The starting design was a 66-residue helical minibinder directed against bacterial orotate phosphoribosyltransferase.

Target sequence: MLFGAESNLDLALALYDLGGVQFGDFDLGPTAGRSPIYLNPRVLISDPAVLRRIALLIHHEIQADQARRRPRLASFAAVAGVPMGGLHLATAYALVSDTPLLYVRPDSQQPAIEGRIIPGQTVLVIDDLMTGGTSLLRTAKALEESGLVVRDFIVLIDREQGGAERLHEHGYHVMPILRLRTMLTYYHECGLLDTARYRTVMDYLERTNPRRWSGSA

Starting design: MDILRFIRDMFEFLFDYLPDLSEEEKYEIALEAFKEKYGGVTPKDIRLFRRLFEANYDYYYDYYRN

The predicted pose of the binder on its target:
Amino acid sequence: MLFGAESNLDLALALYDLGGVQFGDFDLGPTAGRSPIYLNPRVLISDPAVLRRIALLIHHEIQADQARRRPRLASFAAVAGVPMGGLHLATAYALVSDTPLLYVRPDSQQPAIEGRIIPGQTVLVIDDLMTGGTSLLRTAKALEESGLVVRDFIVLIDREQGGAERLHEHGYHVMPILRLRTMLTYYHECGLLDTARYRTVMDYLERTNPRRWSGSA
Amino acid sequence: MDILRFIRDMFEFLFDYLPDLSEEEKYEIALEAFKEKYGGVTPKDIRLFRRLFEANYDYYYDYYRN
Repeated sequence: MLFGAESNLDLALALYDLGGVQFGDFDLGPTAGRSPIYLNPRVLISDPAVLRRIALLIHHEIQADQARRRPRLASFAAVAGVPMGGLHLATAYALVSDTPLLYVRPDSQQPAIEGRIIPGQTVLVIDDLMTGGTSLLRTAKALEESGLVVRDFIVLIDREQGGAERLHEHGYHVMPILRLRTMLTYYHECGLLDTARYRTVMDYLERTNPRRWSGSA
Repeated sequence: MDILRFIRDMFEFLFDYLPDLSEEEKYEIALEAFKEKYGGVTPKDIRLFRRLFEANYDYYYDYYRN
């Protein structure tokens, strides 16, 4: 699976082709329930060329944002990966960008953070998949308790299930590389996802995500 | 051509400088800019552009107005 001229949309195709996006009827557990879509971006880590290309994509997206007249991302001195999928991405990013890396241990003892801590530094948090934002909030709090500053998150995929809104309410900003609705629209336009299934997944998202456009009219 | 990145750049411009235009008016401006930037735009490219623009409009409306 190789990237073409459309960097973010080519990632969406790679995820589809590698089985990282699957359609059907899935049990996501007692809280999330049944879902017509399953996402596993960790399928990407088995191909080092793909992992490197994703890291370069993230790097390019950050550089493009920081070159804008009104950047959304704050300057940062280090990145923190959210284990496990986010840590793989953050490590690859750290290598291509020469950026220091940290992470918060999932079952931490003291210290909770691995890597070199320089209090007052701003840390960009990287994760692979965002659903409700709970792990991201927990990660940000642990970093902040150690004297670091967290402003921004990069997520490879936003499932659009309320996580971005929750992080915004806590004063953080999330920049997704891909949003699930964008991916579904693209798969449908490419003929990879038939209309009936496209409608089923889109209706599911409407039911399970607080509607952002409900206040638009 | 990086259509998704172009669309995001256009939303930043449209909500920053032309926030009061309707969605359709914003789309027409974005489409003309898209055609100007990329010679040889096909009807398939335009259909994809429209669908991605529409799929992202409410997100960026909220993003830039909050």

Binder helix 1 placed Leu4 against target Leu9 and Thr182, and its charged residues paired with target Glu61 and Arg68 to Arg70. Binder helix 3 ran along the target helix bearing Thr185, His188 and Glu189, then continued toward target Arg179 and His173. All structures and outcomes here were computed and have not been tested experimentally. Each variant was compared with the parent sequence, meaning the best design up to that point.

## Variant 1

Introduced into the parent sequence, R8H/E12P/K44E/L48I was predicted to impair binding severely. No reliable pose emerged. In the parent, binder Arg8 and Glu12 formed salt bridges with target Glu61 and Arg68, Leu48 rested on target Tyr186 and Glu189, and Lys44 grazed that glutamate. Charge changes or a helix-disrupting proline could have been responsible.

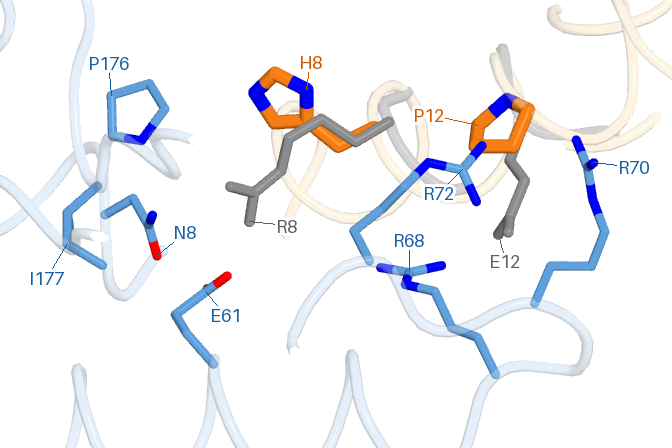
R8H and E12P overlaid on the earlier pose near target Glu61 and Arg68, with old side chains gray, new ones orange and target residues blue. Throughout, dashed lines are the polar contacts of just the one model drawn; the description keeps to bonds found in a majority of the models.

## Variant 2

R51H appeared to make the binder less potent in the prediction. Binder Arg51 had contacted target Thr185, hydrogen-bonded to His188 and formed a salt bridge with Glu189. The histidine retained only Glu189, through packing and a hydrogen bond. A shorter, mostly neutral side chain probably suited this acidic neighbor less well.

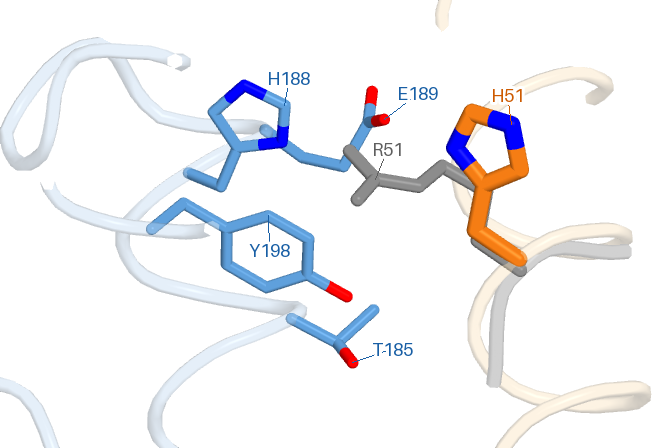
R51H beside target Thr185, His188 and Glu189.

## Variant 3

A55V probably brought a large gain in predicted affinity. Binder Ala55 had only brushed target Arg179 and Thr185, whereas valine packed against Arg181 and Thr185. Its extra methyl groups likely filled space beside the nonpolar parts of those side chains. This variant became the parent sequence.

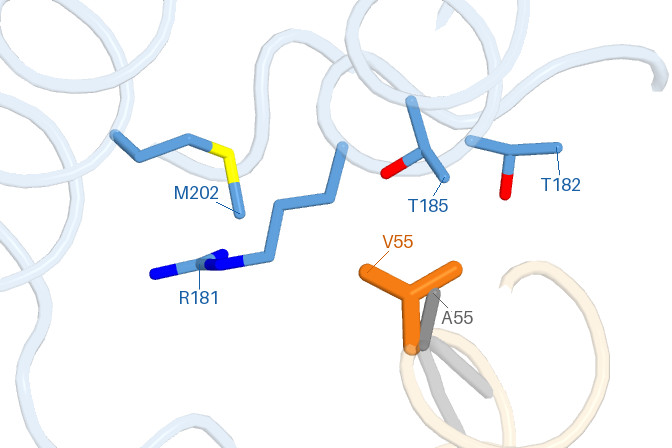
A55V among target Arg181, Thr182, Thr185 and Met202.

## Variant 4

D2G/R47I/N56M/Y59E greatly underperformed the parent sequence in computed binding. It could not be placed with confidence. The swaps removed the binder side chains that paired with target Glu189 (Arg47), hydrogen-bonded to Arg179 and Thr182 (Asn56), and lay against Pro176 and Arg179 (Tyr59). Binder Asp2 had been peripheral. No single loss could be blamed.

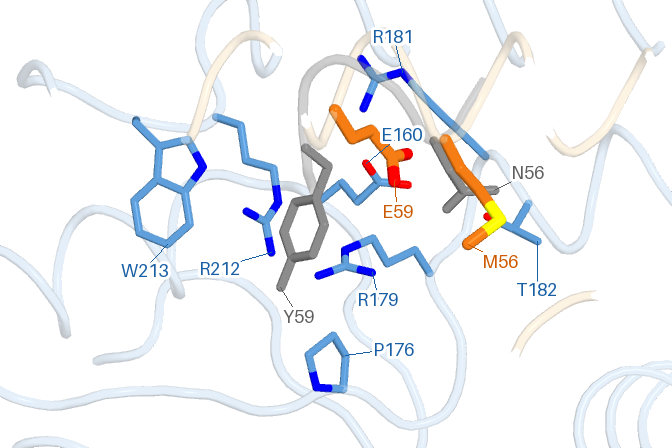
Y59E and N56M near target Pro176, Arg179 and Thr182.

## Variant 5

Placed in the parent sequence, Y17E/L18M/E32A/D62H was predicted to strengthen binding. Binder His62 packed against target Trp213, where the aspartate had merely skimmed Ser214. Binder residue 17 stayed marginal to target Arg69, and residues 18 and 32 had no lasting target contact. Ring-to-ring packing was a plausible cause, although D62H was never tested alone. All four swaps were carried forward.

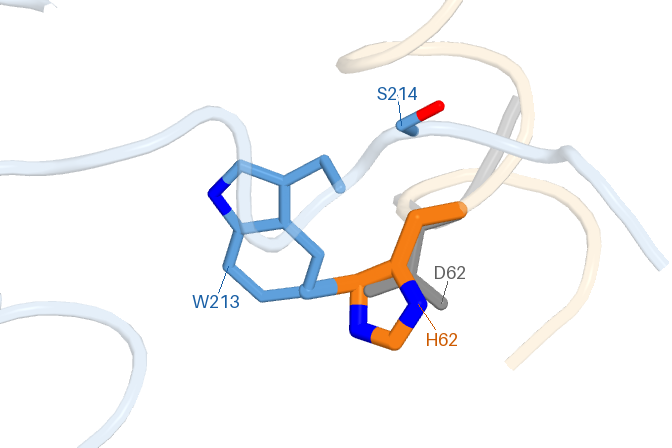
D62H beside target Trp213 and Ser214.

## Variant 6

E12A seemed to leave predicted potency unchanged, and the parent was kept. Binder Glu12 had packed against target Arg68 and formed a salt bridge with it, while alanine scarcely reached it. The pairing was apparently dispensable, perhaps because binder Asp9 also engaged that arginine.

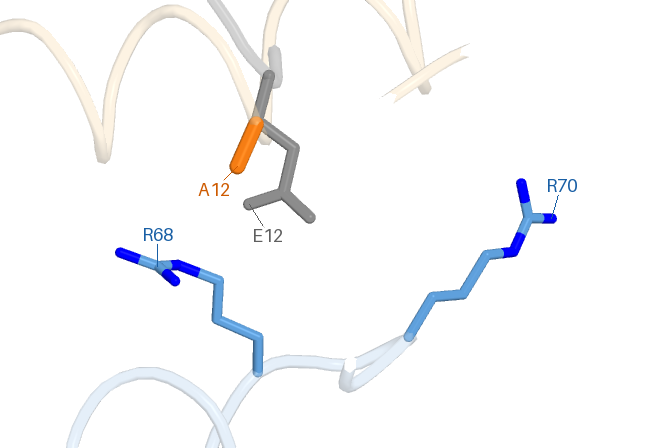
E12A near target Arg68 and Arg70.

## Variant 7

I29K probably made no real difference to modelled affinity and was not adopted. Neither side chain at this position in binder helix 2 made persistent contact with the target, consistent with tolerance of the added charge.

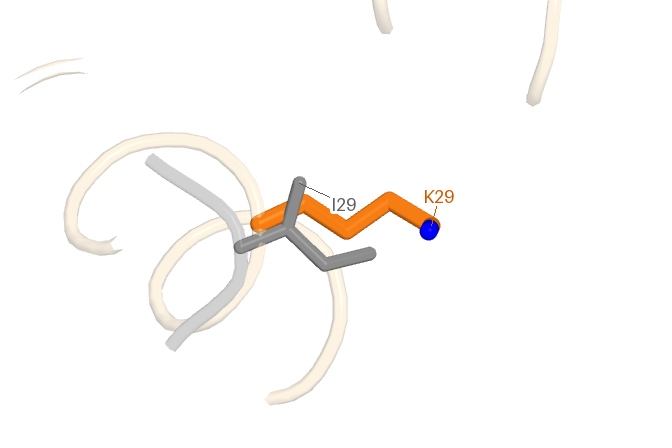
I29K, with no target residue close enough to be drawn.

## Variant 8

E12V matched the parent sequence in computed binding and was not retained. Valine preserved packing against target Arg68 but could not form the salt bridge. Together with the alanine result, this suggested that binder position 12 needed neither charge nor bulk.

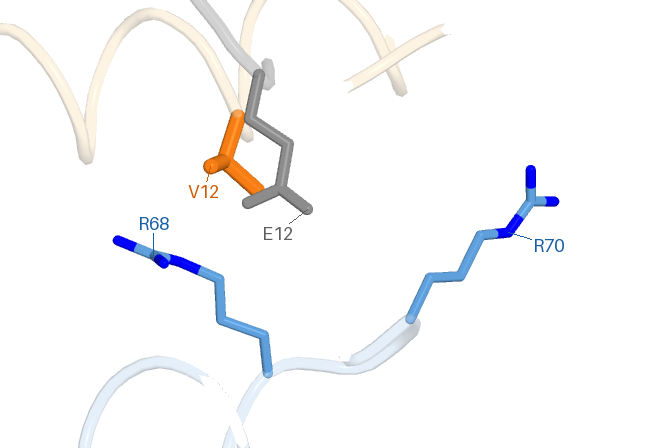
E12V near target Arg68 and Arg70.

## Variant 9

Swapped into the parent sequence, R8Q/R47E/L48Y/L52R was predicted to weaken binding sharply. The pose was unresolved. Binder residue 8 lost the charge that had paired with target Glu61, and residue 47 took on the same charge as its former partner, Glu189. Larger side chains also replaced binder Leu48, against target Tyr186, and Leu52, loosely beside Thr182 and Thr185. Repulsion and crowding may both have contributed.

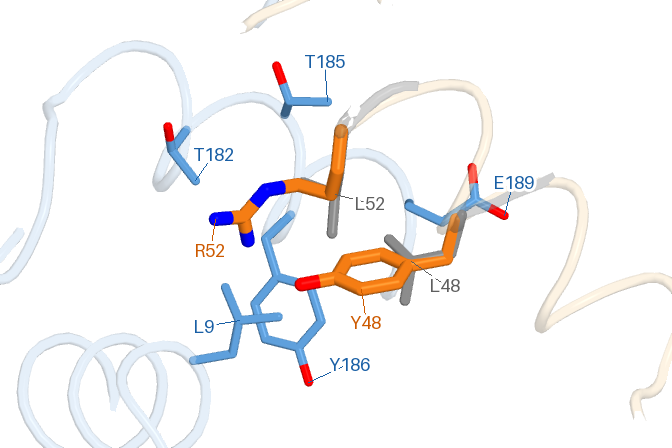
L48Y and L52R overlaid on the earlier pose near target Thr182, Thr185, Tyr186 and Glu189.

## Variant 10

G39S appeared to leave the binder equally potent in the model, so the parent stood. This binder loop position did not engage the target steadily as either glycine or serine, and the loop seemed to accommodate a small side chain.

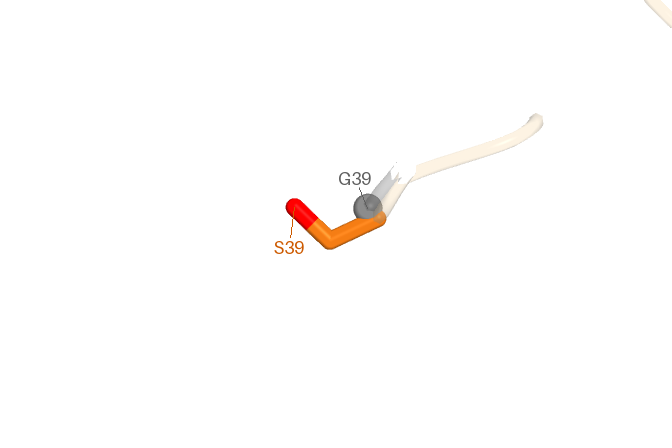
G39S, with no target residue within drawing range.

## Variant 11

L52Y probably caused a large loss of predicted affinity. Tyrosine packed against target Thr182 and Thr185, which binder Leu52 had touched only lightly. However, binder Arg5 lost its hydrogen bond to target His60, and binder Arg47 and Leu48 lost packing against target Glu189 and Tyr186, respectively. The bulky ring may have shifted the binder, at a cost that new contacts did not repay.

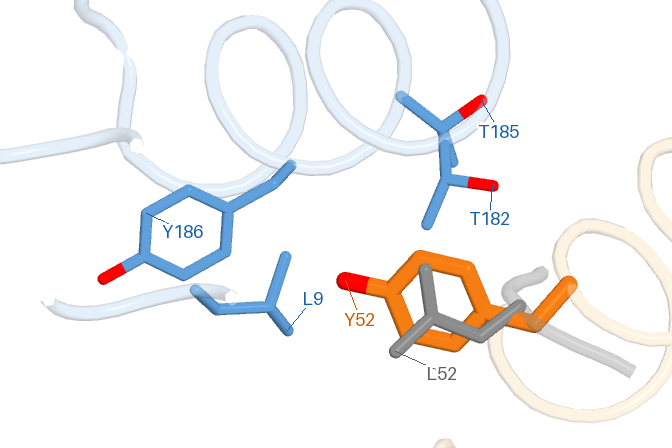
L52Y among target Leu9, Thr182, Thr185 and Tyr186.

## Variant 12

D9H/E12G/R47H/R51F fell far below the parent sequence in computed binding. Binder His9 and Gly12 gave up the salt bridges to target Arg68, though the glycine backbone hydrogen-bonded to it. Binder His47 and Phe51 replaced the salt bridges to target Glu189 with a hydrogen bond and packing, respectively. Losing charge pairing at both sites was a likely cause, and glycine may also have loosened the helix.

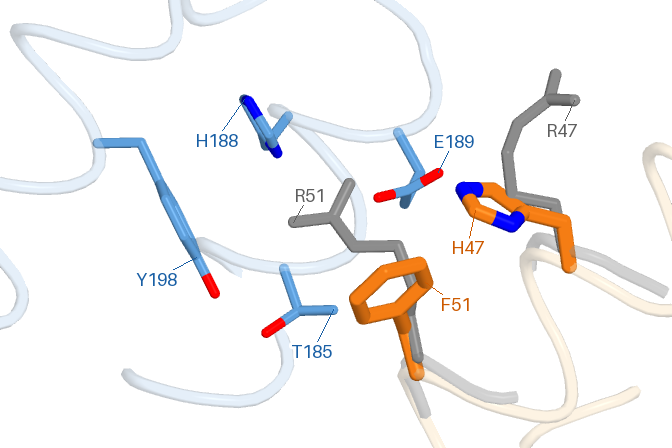
R51F and R47H near target Thr185, His188 and Glu189.

## Variant 13

Applied to the parent sequence, R5N/E17Y/N56D/H62D was predicted to impair binding substantially. Binder residue 5 exchanged its hydrogen bond to target His60 for one to Glu61, and Tyr17 packed against target Arg69. Binder Asp56 gained a salt bridge with target Arg179 while still bonding to Thr182, and Asp62 contacted target Trp213 and Ser214. These seemingly reasonable contacts did not explain the decline.

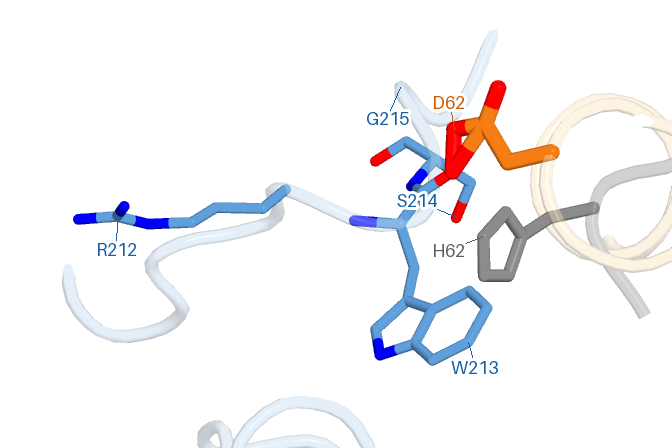
H62D beside target Arg212, Trp213 and Ser214.

## Variant 14

D2I/D16I/E17W/N56S appeared to render the binder far less potent in the prediction. No dependable placement was found. Isoleucine could not reproduce the salt bridges from binder Asp16 to target Arg69 and Arg70, and serine may have been too short to replace Asn56 at target Arg179 and Thr182. Binder Asp2 and Glu17, beside target Ser7 and Arg69, also became hydrophobic, so the cause remained ambiguous.

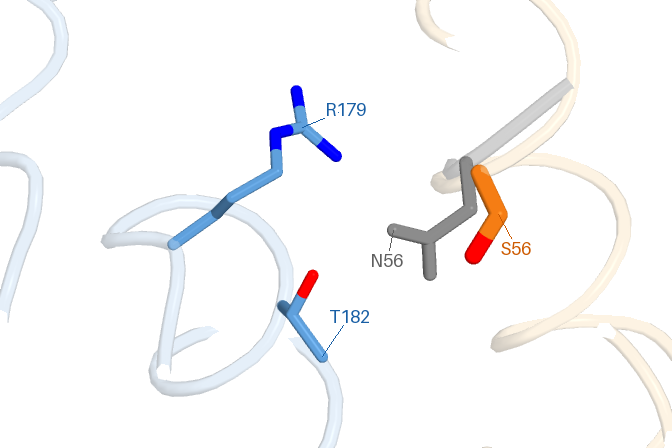
N56S overlaid on the earlier pose near target Arg179 and Thr182.

## Variant 15

L4V probably lowered predicted affinity. Binder Leu4 had spanned target Leu9 and Thr182, whereas valine packed against Asn8 and Leu9. The shorter side chain apparently could not reach the threonine, and its β-branching may have suited the helix less well.

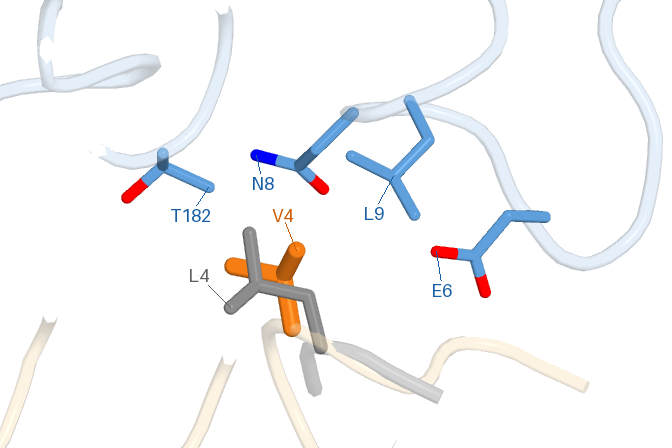
L4V near target Asn8, Leu9 and Thr182.

## Variant 16

R51K performed on a par with the parent sequence in computed binding and was not adopted. Lysine packed against target Glu189, without the arginine's salt bridge or its contacts with target Thr185 and His188. Given the earlier histidine result, a long, positive side chain near the glutamate seemed more important than those particular contacts.

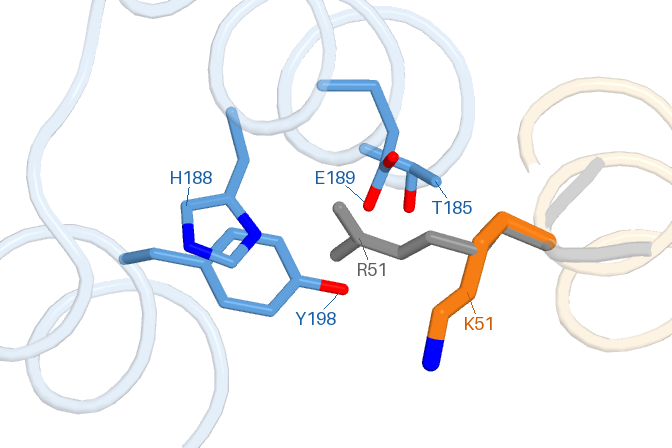
R51K beside target Thr185, His188 and Glu189.

## Variant 17

Substituted into the parent sequence, D58S was predicted not to alter binding, and the parent was kept. Binder Asp58 had grazed target Trp213, and serine similarly brushed Trp213 and Ser214. Neither seemed to contribute much at this edge.

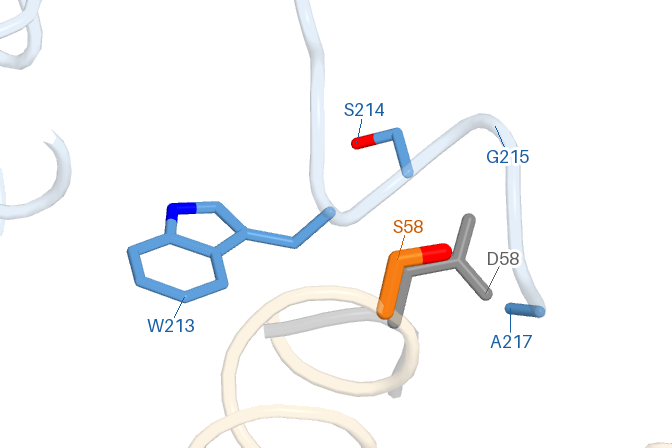
D58S near target Trp213 and Ser214.

## Final design and target preferences

The best design was variant 5, which carried Y17E/L18M/E32A/A55V/D62H relative to the start. Its predicted binding was far better than that of the starting design, and its interface was modelled with confidence.

Final design: MDILRFIRDMFEFLFDEMPDLSEEEKYEIALAAFKEKYGGVTPKDIRLFRRLFEVNYDYYYHYYRN

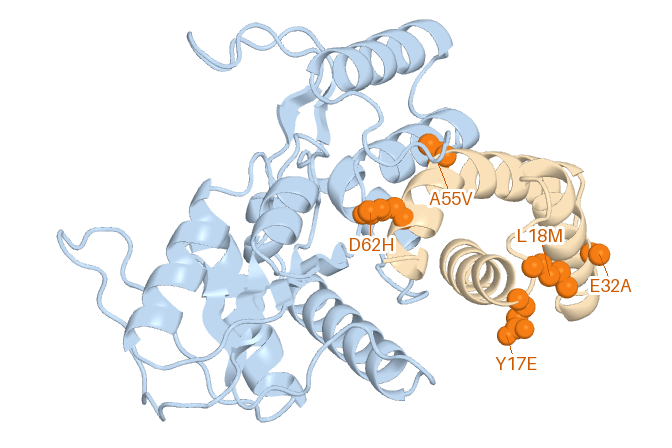
The final complex, with the target pale blue, the binder pale orange and side chains differing from the start as orange spheres.

The predictions favored closely fitted aliphatic side chains against the target surface around Thr182 and Thr185. Single swaps supported valine over alanine at binder position 55, leucine over valine at 4, and leucine over tyrosine at 52. At binder position 51, near target Glu189, they favored a long cation, either arginine or lysine, and disfavored histidine.

Other preferences rested on combined swaps and were less certain. They included arginines at binder positions 5, 8 and 47 facing target His60, Glu61 and Glu189, and aspartates at 9 and 16 facing target Arg68 to Arg70. The best design also held Leu48 against target Tyr186, Asn56 and Tyr59 beside Arg179, and His62 against Trp213. Binder Tyr63 contacted target Arg72 and His173 but was never varied.

Binder positions 12, 29, 39 and 58 tolerated the single swaps tried, without predicted gain. The predictions argued against a bulky ring at position 52, against stripping several charge pairs at once, and, tentatively, against proline or glycine within helix 1.